# Antibody Fv variants against the flagellar protein FlgN

The target is flagellar biosynthesis protein FlgN from Idiomarina.

Target sequence: MSATATPVPELLQQLADSLDALAVSQQQELQAIVERQHARVAELAEQKAQQLAEVSELDAALREHPESNLLQDDEQLAAQVADIKQQLAAVKHQSAVNERVVQSTLNSIEQLKQTILSSARKDSLTYNAKGKIR

Starting Fv, numbered sequentially along each chain: VH: QVELVQSGAEVKKPGESLKISCKGSGYTFTDYNIGWVRQAPGKGLEWMGIILLSNGNIRYSPSFQGQVTISADKSISTAYLQWSSLKASDTAMYYCARIVGEQLSYYFDYWGQGTLVTVSS VL: DIALTQPASVSGSPGQSITISCTGTSSDVLDFDSVSWYQQHPGKAPKLMIYEVSKRPSGVSNRFSGSKSGNTASLTISGLQAEDEADYYCSSDEFLIGYIVFGGGTKLTVL

Co-folded model of the target and the binder:
């Protein structure tokens, strides 16, 4: 049993590390969105999904842990829980920021699409000359 | 159809023991968790605890830790709530509910009909 | 400690829209992405109306919608009907600790 039961402090550290990794992925995602690296954004979305699954598994392991009462009763561990809750809040805030930036980018693409369609209807031959659009 | 059927109403005296039941049907019982919720007469809902049916682990609300025992018998798809010594303040409606344990979110998607427990001298 | 505060009562006339609020305590982070709402008619068991802030389970009318802004979740009932008269509870759970909490409940009266 002891070889299969990860101690609460170790699980908390793994959770903090997973949230840090997720925050790094969010920063990379924001950069990829701004630079319009569509394949990179898709790759990071998959990576973030795996990271969220790991966070969820660690949360479940802590909730189910035989010594889970330590999360509130031990002063040092309770402080670590509070820090981890702040990490999660930062992750959620960054997720909202990234979602807003994606939506702004999509709106800009939609406007450009309408401009191109209008131009193609009028001057289609100019459209494919040398690919100088812009 | 998912259904949770609870045992019938109980009238008890202070100091008596009691075990009420909640039988799940229409789904794979061990794929979900069961929560117990108390509602005192004219009052709101209070979460009492959860049993994780995949592994049998139990989590109690701090208000109910040591006051009740939650258990289950997986072979008959039944969860239990048990008192060793009832108090008049235990008079309430008791619900079991199926908990969907998704990642970072829990909610009660199906509820039993309730078991009214009346404890009076 | 998570606590959820709801108004004790709200009222509306048939056909109107009403909103019931659910506010988490503390200026610290509270995970309201786990907010769910339950309807309870007198003498009946609660029924799930909204989960994960804004999702409706199958069989729940699209007159019921949920949203969140900051530390406050909201249940909105449009096209109010007499049968909507009931008690409504919000619920959330605490990340890591795993405790589940209910709001105090809101009595909706349809006038």
């Amino acid at each position: 049993m002891s070889a299969t039961a990860t101690p609460v402090p170790e699980l908390l550290q793994q959770l903090a590390d997973s949230l840090d990794a997720l925050a790094v992925s969010q920063q990379q995602e924001l950069q990829a969105i701004v630079e319009r690296q569509h394949a990179r954004v898709a790759e990071l979305a998959e990576q973030k999904a795996q990271q969220l699954a790991e966070v969820s598994e660690l949360d479940a392991a802590l909730r189910e842990h035989p010594e889970s009462n330590l999360l509130q009763d031990d002063e040092q561990l309770a402080a670590q829980v509070a820090d981890i809750k702040q990490q999660l809040a930062a992750v959620k805030h960054q997720s909202a920021v990234n979602e807003r930036v994606v939506q702004s980018t999509l709106n800009s693409i939609e406007q450009l699409k309408q401009t191109i369609l209008s131009s193609a209807r009028k001057d289609s031959l100019t459209y494919n000359a040398k690919g100088k659009i812009r | 159809q998912v259904e949770l059927v609870q045992s019938g109403a109980e009238v008890k005296k202070p100091g008596e023991s009691l075990k009420i039941s909640c039988k799940g049907s229409g789904y794979t019982f061990t794929d979900y968790n069961i929560g117990w919720v108390r509602q005192a007469p004219g009052k709101g809902l209070e979460w009492m605890g959860i049993i994780l049916l995949s592994n049998g682990n139990i989590r109690y609300s701090p208000s109910f830790q040591g006051q009740v025992t939650i258990s289950a018998d997986k072979s008959i798809s039944t969860a239990y709530l048990q008192w060793s010594s009832l108090k008049a303040s235990d008079t309430a409606m008791y619900y079991c509910a199926r908990i969907v344990g998704e990642q970072l979110s829990y909610y009660f998607d199906y509820w039993g009909q309730g078991t009214l427990v009346t404890v009076s001298s | 400690d998570i606590a959820l505060t709801q108004p004790a009562s709200v009222s509306g006339s048939p056909g109107q829209s009403i909103t019931i609020s659910c506010t988490g305590t503390s200026s610290d982070v509270l995970d309201f992405d786990s907010v769910s709402w339950y309807q309870q008619h007198p003498g009946k068991a609660p029924k799930l109306m909204i989960y994960e802030v804004s999702k409706r389970p199958s069989g729940v009318s699209n007159r019921f919608s949920g949203s969140k802004s900051g530390n406050t979740a909201s249940l909105t009932i449009s096209g109010l009907q007499a049968e909507d008269e009931a008690d409504y509870y919000c619920s959330s759970d605490e990340f890591l600790i795993g405790y589940i909490v209910f709001g105090g409940g809101t009595k909706l009266t349809v006038l």

All structures and binding effects here, however plausible, are computed predictions rather than measurements.

## H:R59->Y

With H:R59->Y in place, the binder is predicted to underperform the baseline, which for now is the starting design. (H: and L: mark the binder's heavy and light chains; target residues carry no prefix.) H:R59, in CDR-H2, hydrogen-bonds to the backbone of target R63. Tyrosine may lack the flexible reach this takes, but the variant has no reliable pose to check.

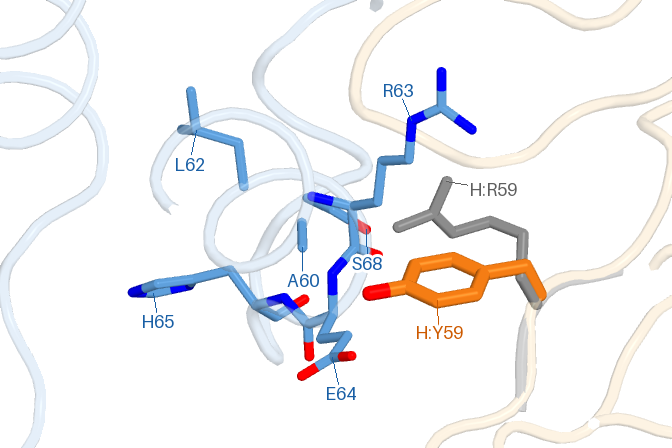
H:R59->Y overlaid on the baseline pose near target R63, E64 and S68, with the old side chain gray, the new one orange and target residues blue. Dashes in these pictures mark polar contacts in a single prediction; a bond that most other predictions lack is treated as absent in the text.

## H:R59->D

If the binder takes on H:R59->D, its engagement with the target is expected to be impaired. Again the complex cannot be placed with confidence. Aspartate is short and cannot donate a hydrogen bond to a backbone carbonyl, so both replacements suggest a need for a long, flexible donor. Arginine stays.

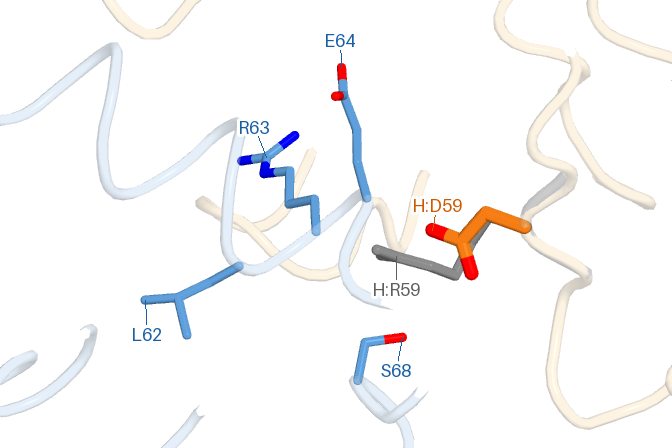
H:R59->D overlaid on the baseline pose, with target L62, R63, E64 and S68.

## L:Y99->K

The predicted binding outlook for L:Y99->K is neutral. This CDR-L3 tyrosine lies against target Q72 and hydrogen-bonds to it. Lysine makes no lasting contact, while the backbone of L:L30 gains a hydrogen bond to target K92. The Q72 contact seems dispensable, or at least easily offset. The baseline is unchanged.

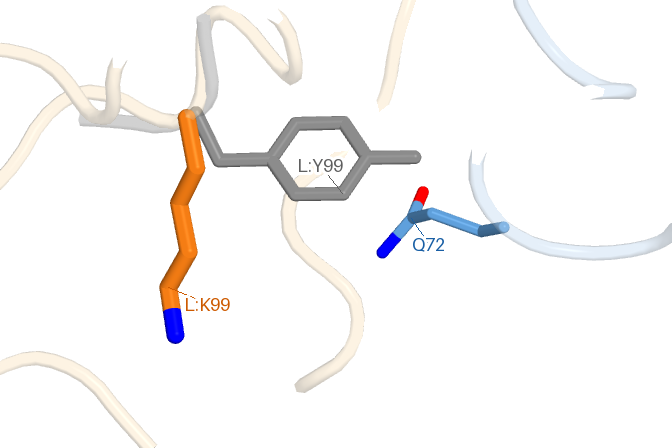
L:Y99->K beside target Q72.

## L:L96->W

There is reason to expect that L:L96->W makes binding weaker. The CDR-L3 leucine nestles among target L15, D59, L62, V81 and I84, and its backbone hydrogen-bonds to D59. Tryptophan is probably too bulky for this mostly aliphatic pocket, although its placement is too uncertain to confirm that.

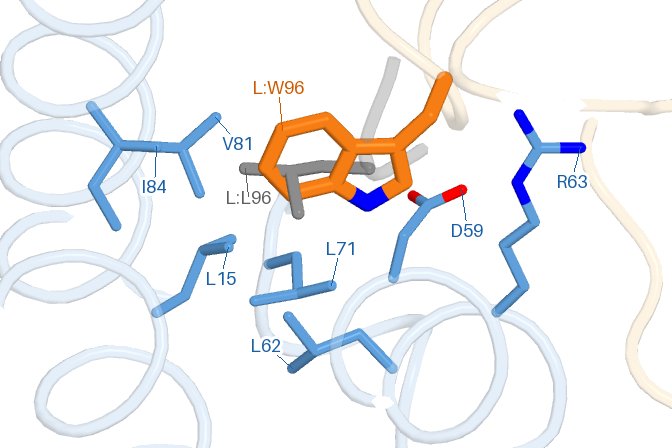
L:L96->W among target L15, D59, L62, V81 and I84.

## L:L96->Y

With L:L96->Y in place, the modelled binder falls short of the baseline. Tyrosine also yields no trustworthy pose. It would bring a rigid ring and a polar hydroxyl to a patch that seems to prefer compact, nonpolar side chains. Neither aromatic replacement is kept.

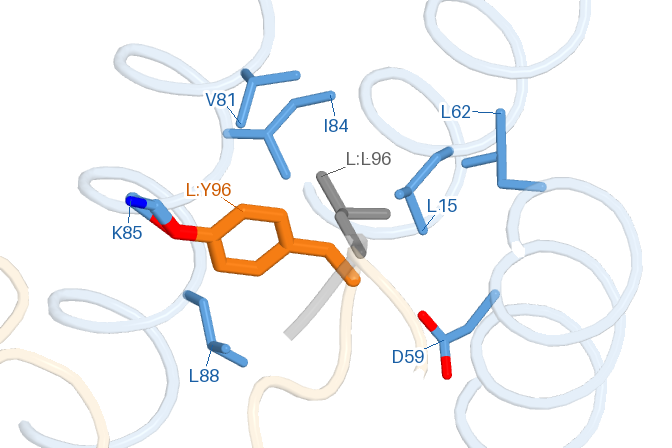
L:L96->Y among target L15, L62, V81, I84 and L88.

## H:Q103->N and L:I97->Q

If the binder takes on H:Q103->N and L:I97->Q, its predicted engagement is preserved. In CDR-H3, H:Q103 only grazes target S56, whereas the asparagine bonds to it through its backbone. In CDR-L3, L:I97 brushes target L71, Q72 and K85; glutamine does likewise and also skims R63.

Elsewhere, L:F95 loses its packing with target V55, and L:L96 with I84. Gains and losses may cancel, but the two replacements cannot be judged separately. Neither is carried forward.

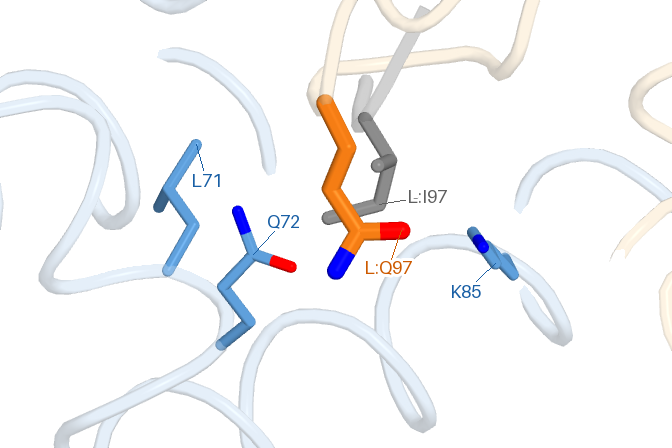
L:I97->Q near target L71, Q72 and K85.

## H:R59->A and H:Y106->M

For H:R59->A with H:Y106->M, the computed outlook is negative. In the baseline both residues engage target R63: H:R59 bonds to its backbone, and H:Y106 of CDR-H3 rests against it. Alanine removes the donor and methionine the flat ring. No dependable pose emerges, and either change could be responsible, so the baseline stands.

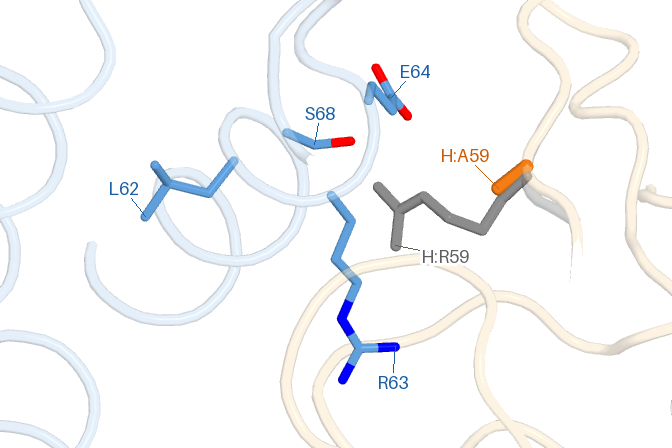
H:R59->A overlaid on the baseline pose, near target L62, R63, E64 and S68.

## H:Q103->R

There is reason to expect that H:Q103->R makes binding much stronger. A glancing contact with target S56 becomes a hydrogen bond from the arginine's backbone. In CDR-L1, L:S27 now packs against target A89 and makes a backbone hydrogen bond to K92, while L:D28 takes over from L:E94 in packing against K85. L:F95 loses its packing with V55.

The asparagine variant also makes the S56 bond without a net gain, so that bond is an unlikely explanation by itself. Arginine's positive charge may suit nearby target E57, though no salt bridge appears, or the benefit may come through the light chain's new contacts. This variant becomes the baseline.

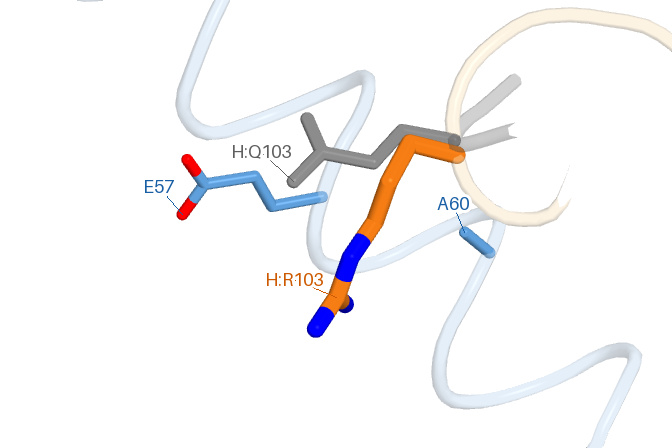
H:Q103->R near target E57 and A60, with the previous binder overlaid on the new pose.

## L:L96->I and L:Y99->H

With L:L96->I and L:Y99->H in place, the binder is predicted to outbind the baseline. Isoleucine retains target L15, V81 and I84 and the backbone bond to D59, but trades L62 for L71. Histidine gives up tyrosine's hydrogen bond and only brushes Q72. H:R59 also gains a hydrogen bond to target S68.

Isoleucine branches closer to the backbone than leucine and may fit the pocket better, but neither replacement is tested alone. Both enter the baseline.

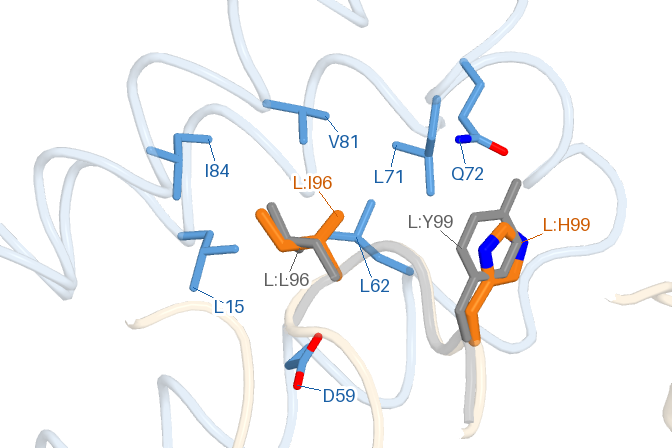
L:L96->I and L:Y99->H with target L15, L62, L71, Q72, V81 and I84.

## L:F95->Y

If the binder takes on L:F95->Y, its engagement is expected to be severely impaired. In the current baseline, this CDR-L3 phenylalanine sits among target L15, V55, D59, I84, K85 and L88. Tyrosine keeps only L88 and hydrogen-bonds to S56.

The binder shifts, bringing H:R59 close to the similarly charged target R63 and breaking the contacts of L:S27 with K92 and L:D28 with K85. Burying a hydroxyl among nonpolar groups is costly, which may explain why one added atom disturbs so much. Phenylalanine stays.

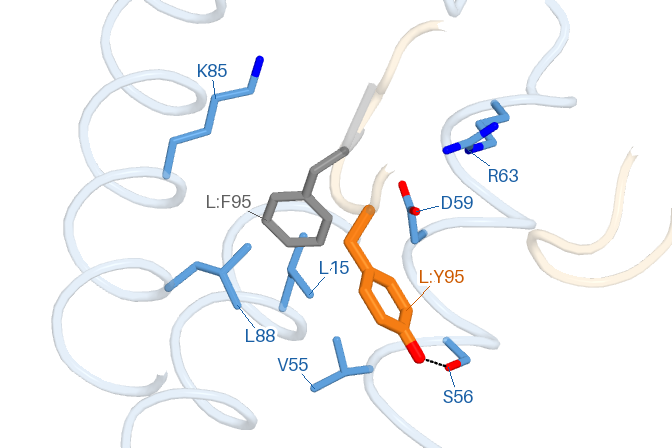
L:F95->Y among target L15, V55, S56, D59 and L88.

## H:I99->L

The predicted outlook for H:I99->L is neutral. Neither isomer holds a steady contact with the target from this CDR-H3 position, which probably explains the tolerance. H:L104 gains packing against target V55 without evident benefit, and the replacement is not kept.

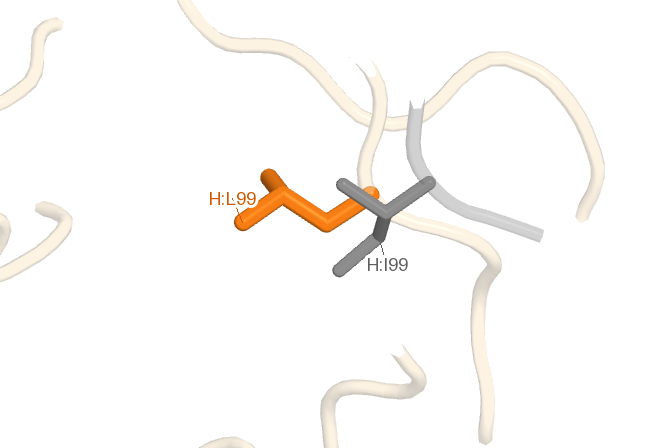
H:I99->L, with no target residue near enough to be drawn.

## L:I96->V

There is reason to expect that L:I96->V weakens binding. Valine keeps the backbone bond to target D59 and the packing with L71 and V81. It picks up L62 but loses L15 and I84. One carbon smaller, it plausibly underfills the pocket that the aromatic residues seem to overfill. Isoleucine remains.

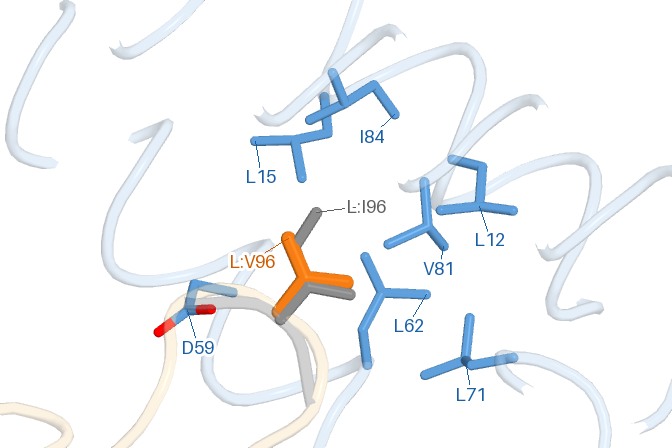
L:I96->V among target L15, L62, L71, V81 and I84.

## L:G98->T

With L:G98->T in place, the binder is predicted to fall far below the baseline. Glycine and threonine both merely skim target R63. Nearby, L:I96 loses target L71, while L:E94 regains packing against K85.

These small changes do not explain so large a drop. Glycine allows backbone angles and tight spacing that threonine resists, so it may help shape CDR-L3. It is retained.

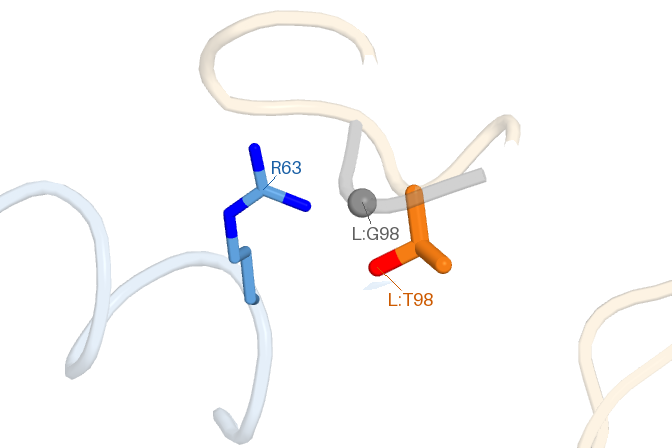
L:G98->T beside target R63.

## L:F95->R

If the binder takes on L:F95->R, its modelled engagement suffers greatly. Arginine loses all of the ring's packing, hydrogen-bonds to target S56 and lies close to the positive R63. The binder moves, and H:R59 also approaches R63 while losing its bond to S68. A new salt bridge from H:R103 to target E57 apparently cannot compensate for lost packing and charge repulsion. The baseline holds.

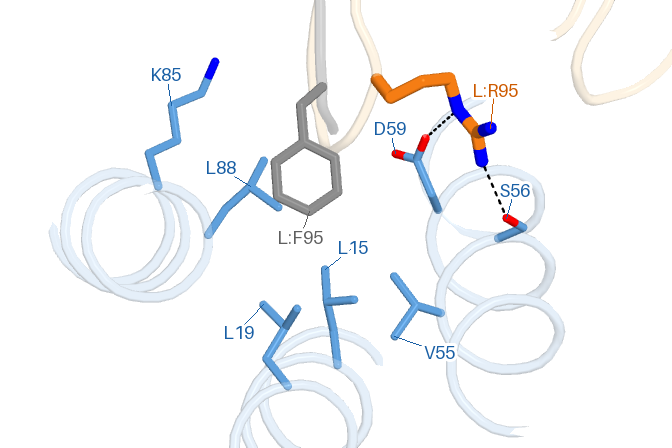
L:F95->R among target L15, V55, S56, D59, K85 and L88.

## L:F95->L

For L:F95->L, the computed outlook is strongly negative. Leucine still meets target V55, D59 and L88, but no longer reaches L15, I84 or K85. The pose shifts, again at the cost of the L:S27 bond to K92 and the L:D28 packing with K85. Hydrophobicity alone seems insufficient without the ring's size and shape, and phenylalanine stays.

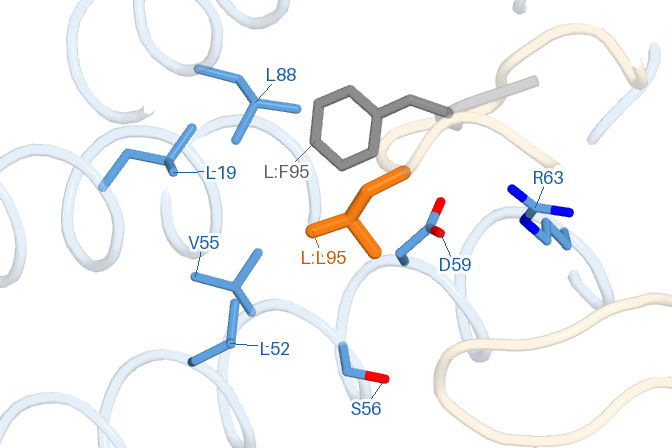
L:F95->L among target L19, L52, V55, D59 and L88.

## H:L104->T

There is reason to expect that H:L104->T makes binding stronger. The CDR-H3 leucine lies against target S56 and D59, and its backbone hydrogen-bonds to R63. Threonine keeps only that bond, so the contacts do not account for the gain. A smaller, polar side chain may simply sit more comfortably beside these polar residues. The replacement joins the baseline.

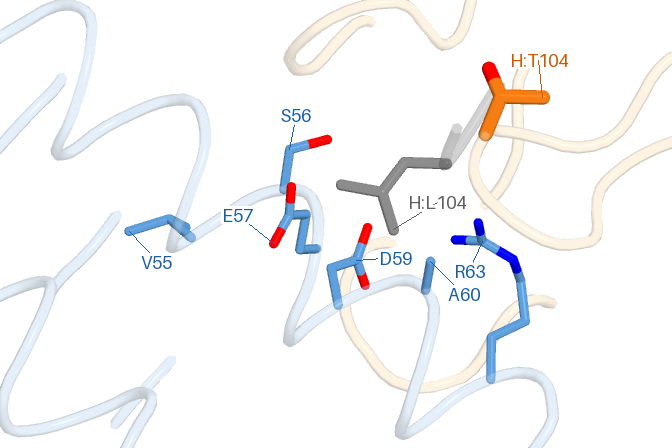
H:L104->T near target S56, D59, A60 and R63.

## The resulting design

The best design overall carries H:Q103->R, H:L104->T, L:L96->I and L:Y99->H. It is predicted to bind far better than the start, and its interface is modelled with confidence.

Final Fv: VH: QVELVQSGAEVKKPGESLKISCKGSGYTFTDYNIGWVRQAPGKGLEWMGIILLSNGNIRYSPSFQGQVTISADKSISTAYLQWSSLKASDTAMYYCARIVGERTSYYFDYWGQGTLVTVSS VL: DIALTQPASVSGSPGQSITISCTGTSSDVLDFDSVSWYQQHPGKAPKLMIYEVSKRPSGVSNRFSGSKSGNTASLTISGLQAEDEADYYCSSDEFIIGHIVFGGGTKLTVL

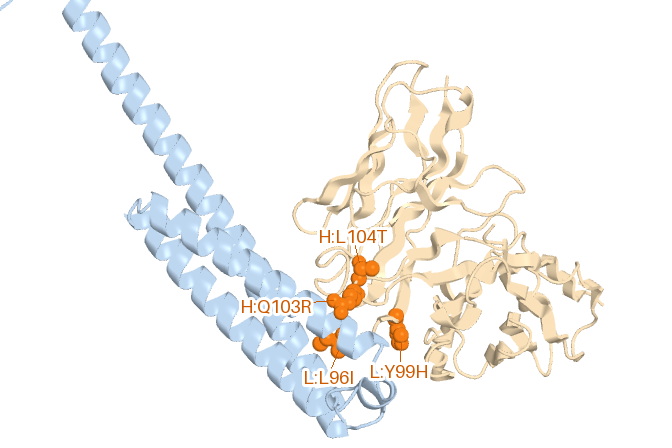
The whole final complex, with the target pale blue, the binder pale orange and side chains that differ from the start as orange spheres.

## What FlgN wants from a binder

The predictions favor a closely fitted nonpolar pair in CDR-L3, covering target L15, V55, L71, V81, I84 and L88. Among the residues tried, that means phenylalanine at L:95 and a medium aliphatic side chain at L:96, isoleucine in the best design. Glycine at L:98 probably supports the loop.

Polar contacts surround this core. H:R59 bonds to target S68 and the backbone of R63, while H:Y106 rests against R63 and E64. Acidic residues pair with the target's positive charges: L:D93 with R63, L:D28 and L:E94 with K85, and L:D31 with K92, although no variant tests them. In CDR-H3, the predictions favor threonine at H:104 and arginine at H:103, even though the arginine shows no steady contact in the final complex. L:99 and H:99 appear more tolerant.

The predictions argue against a polar, charged or smaller residue at L:95, an aromatic or undersized one at L:96, threonine at L:98, and giving up the arginine at H:59.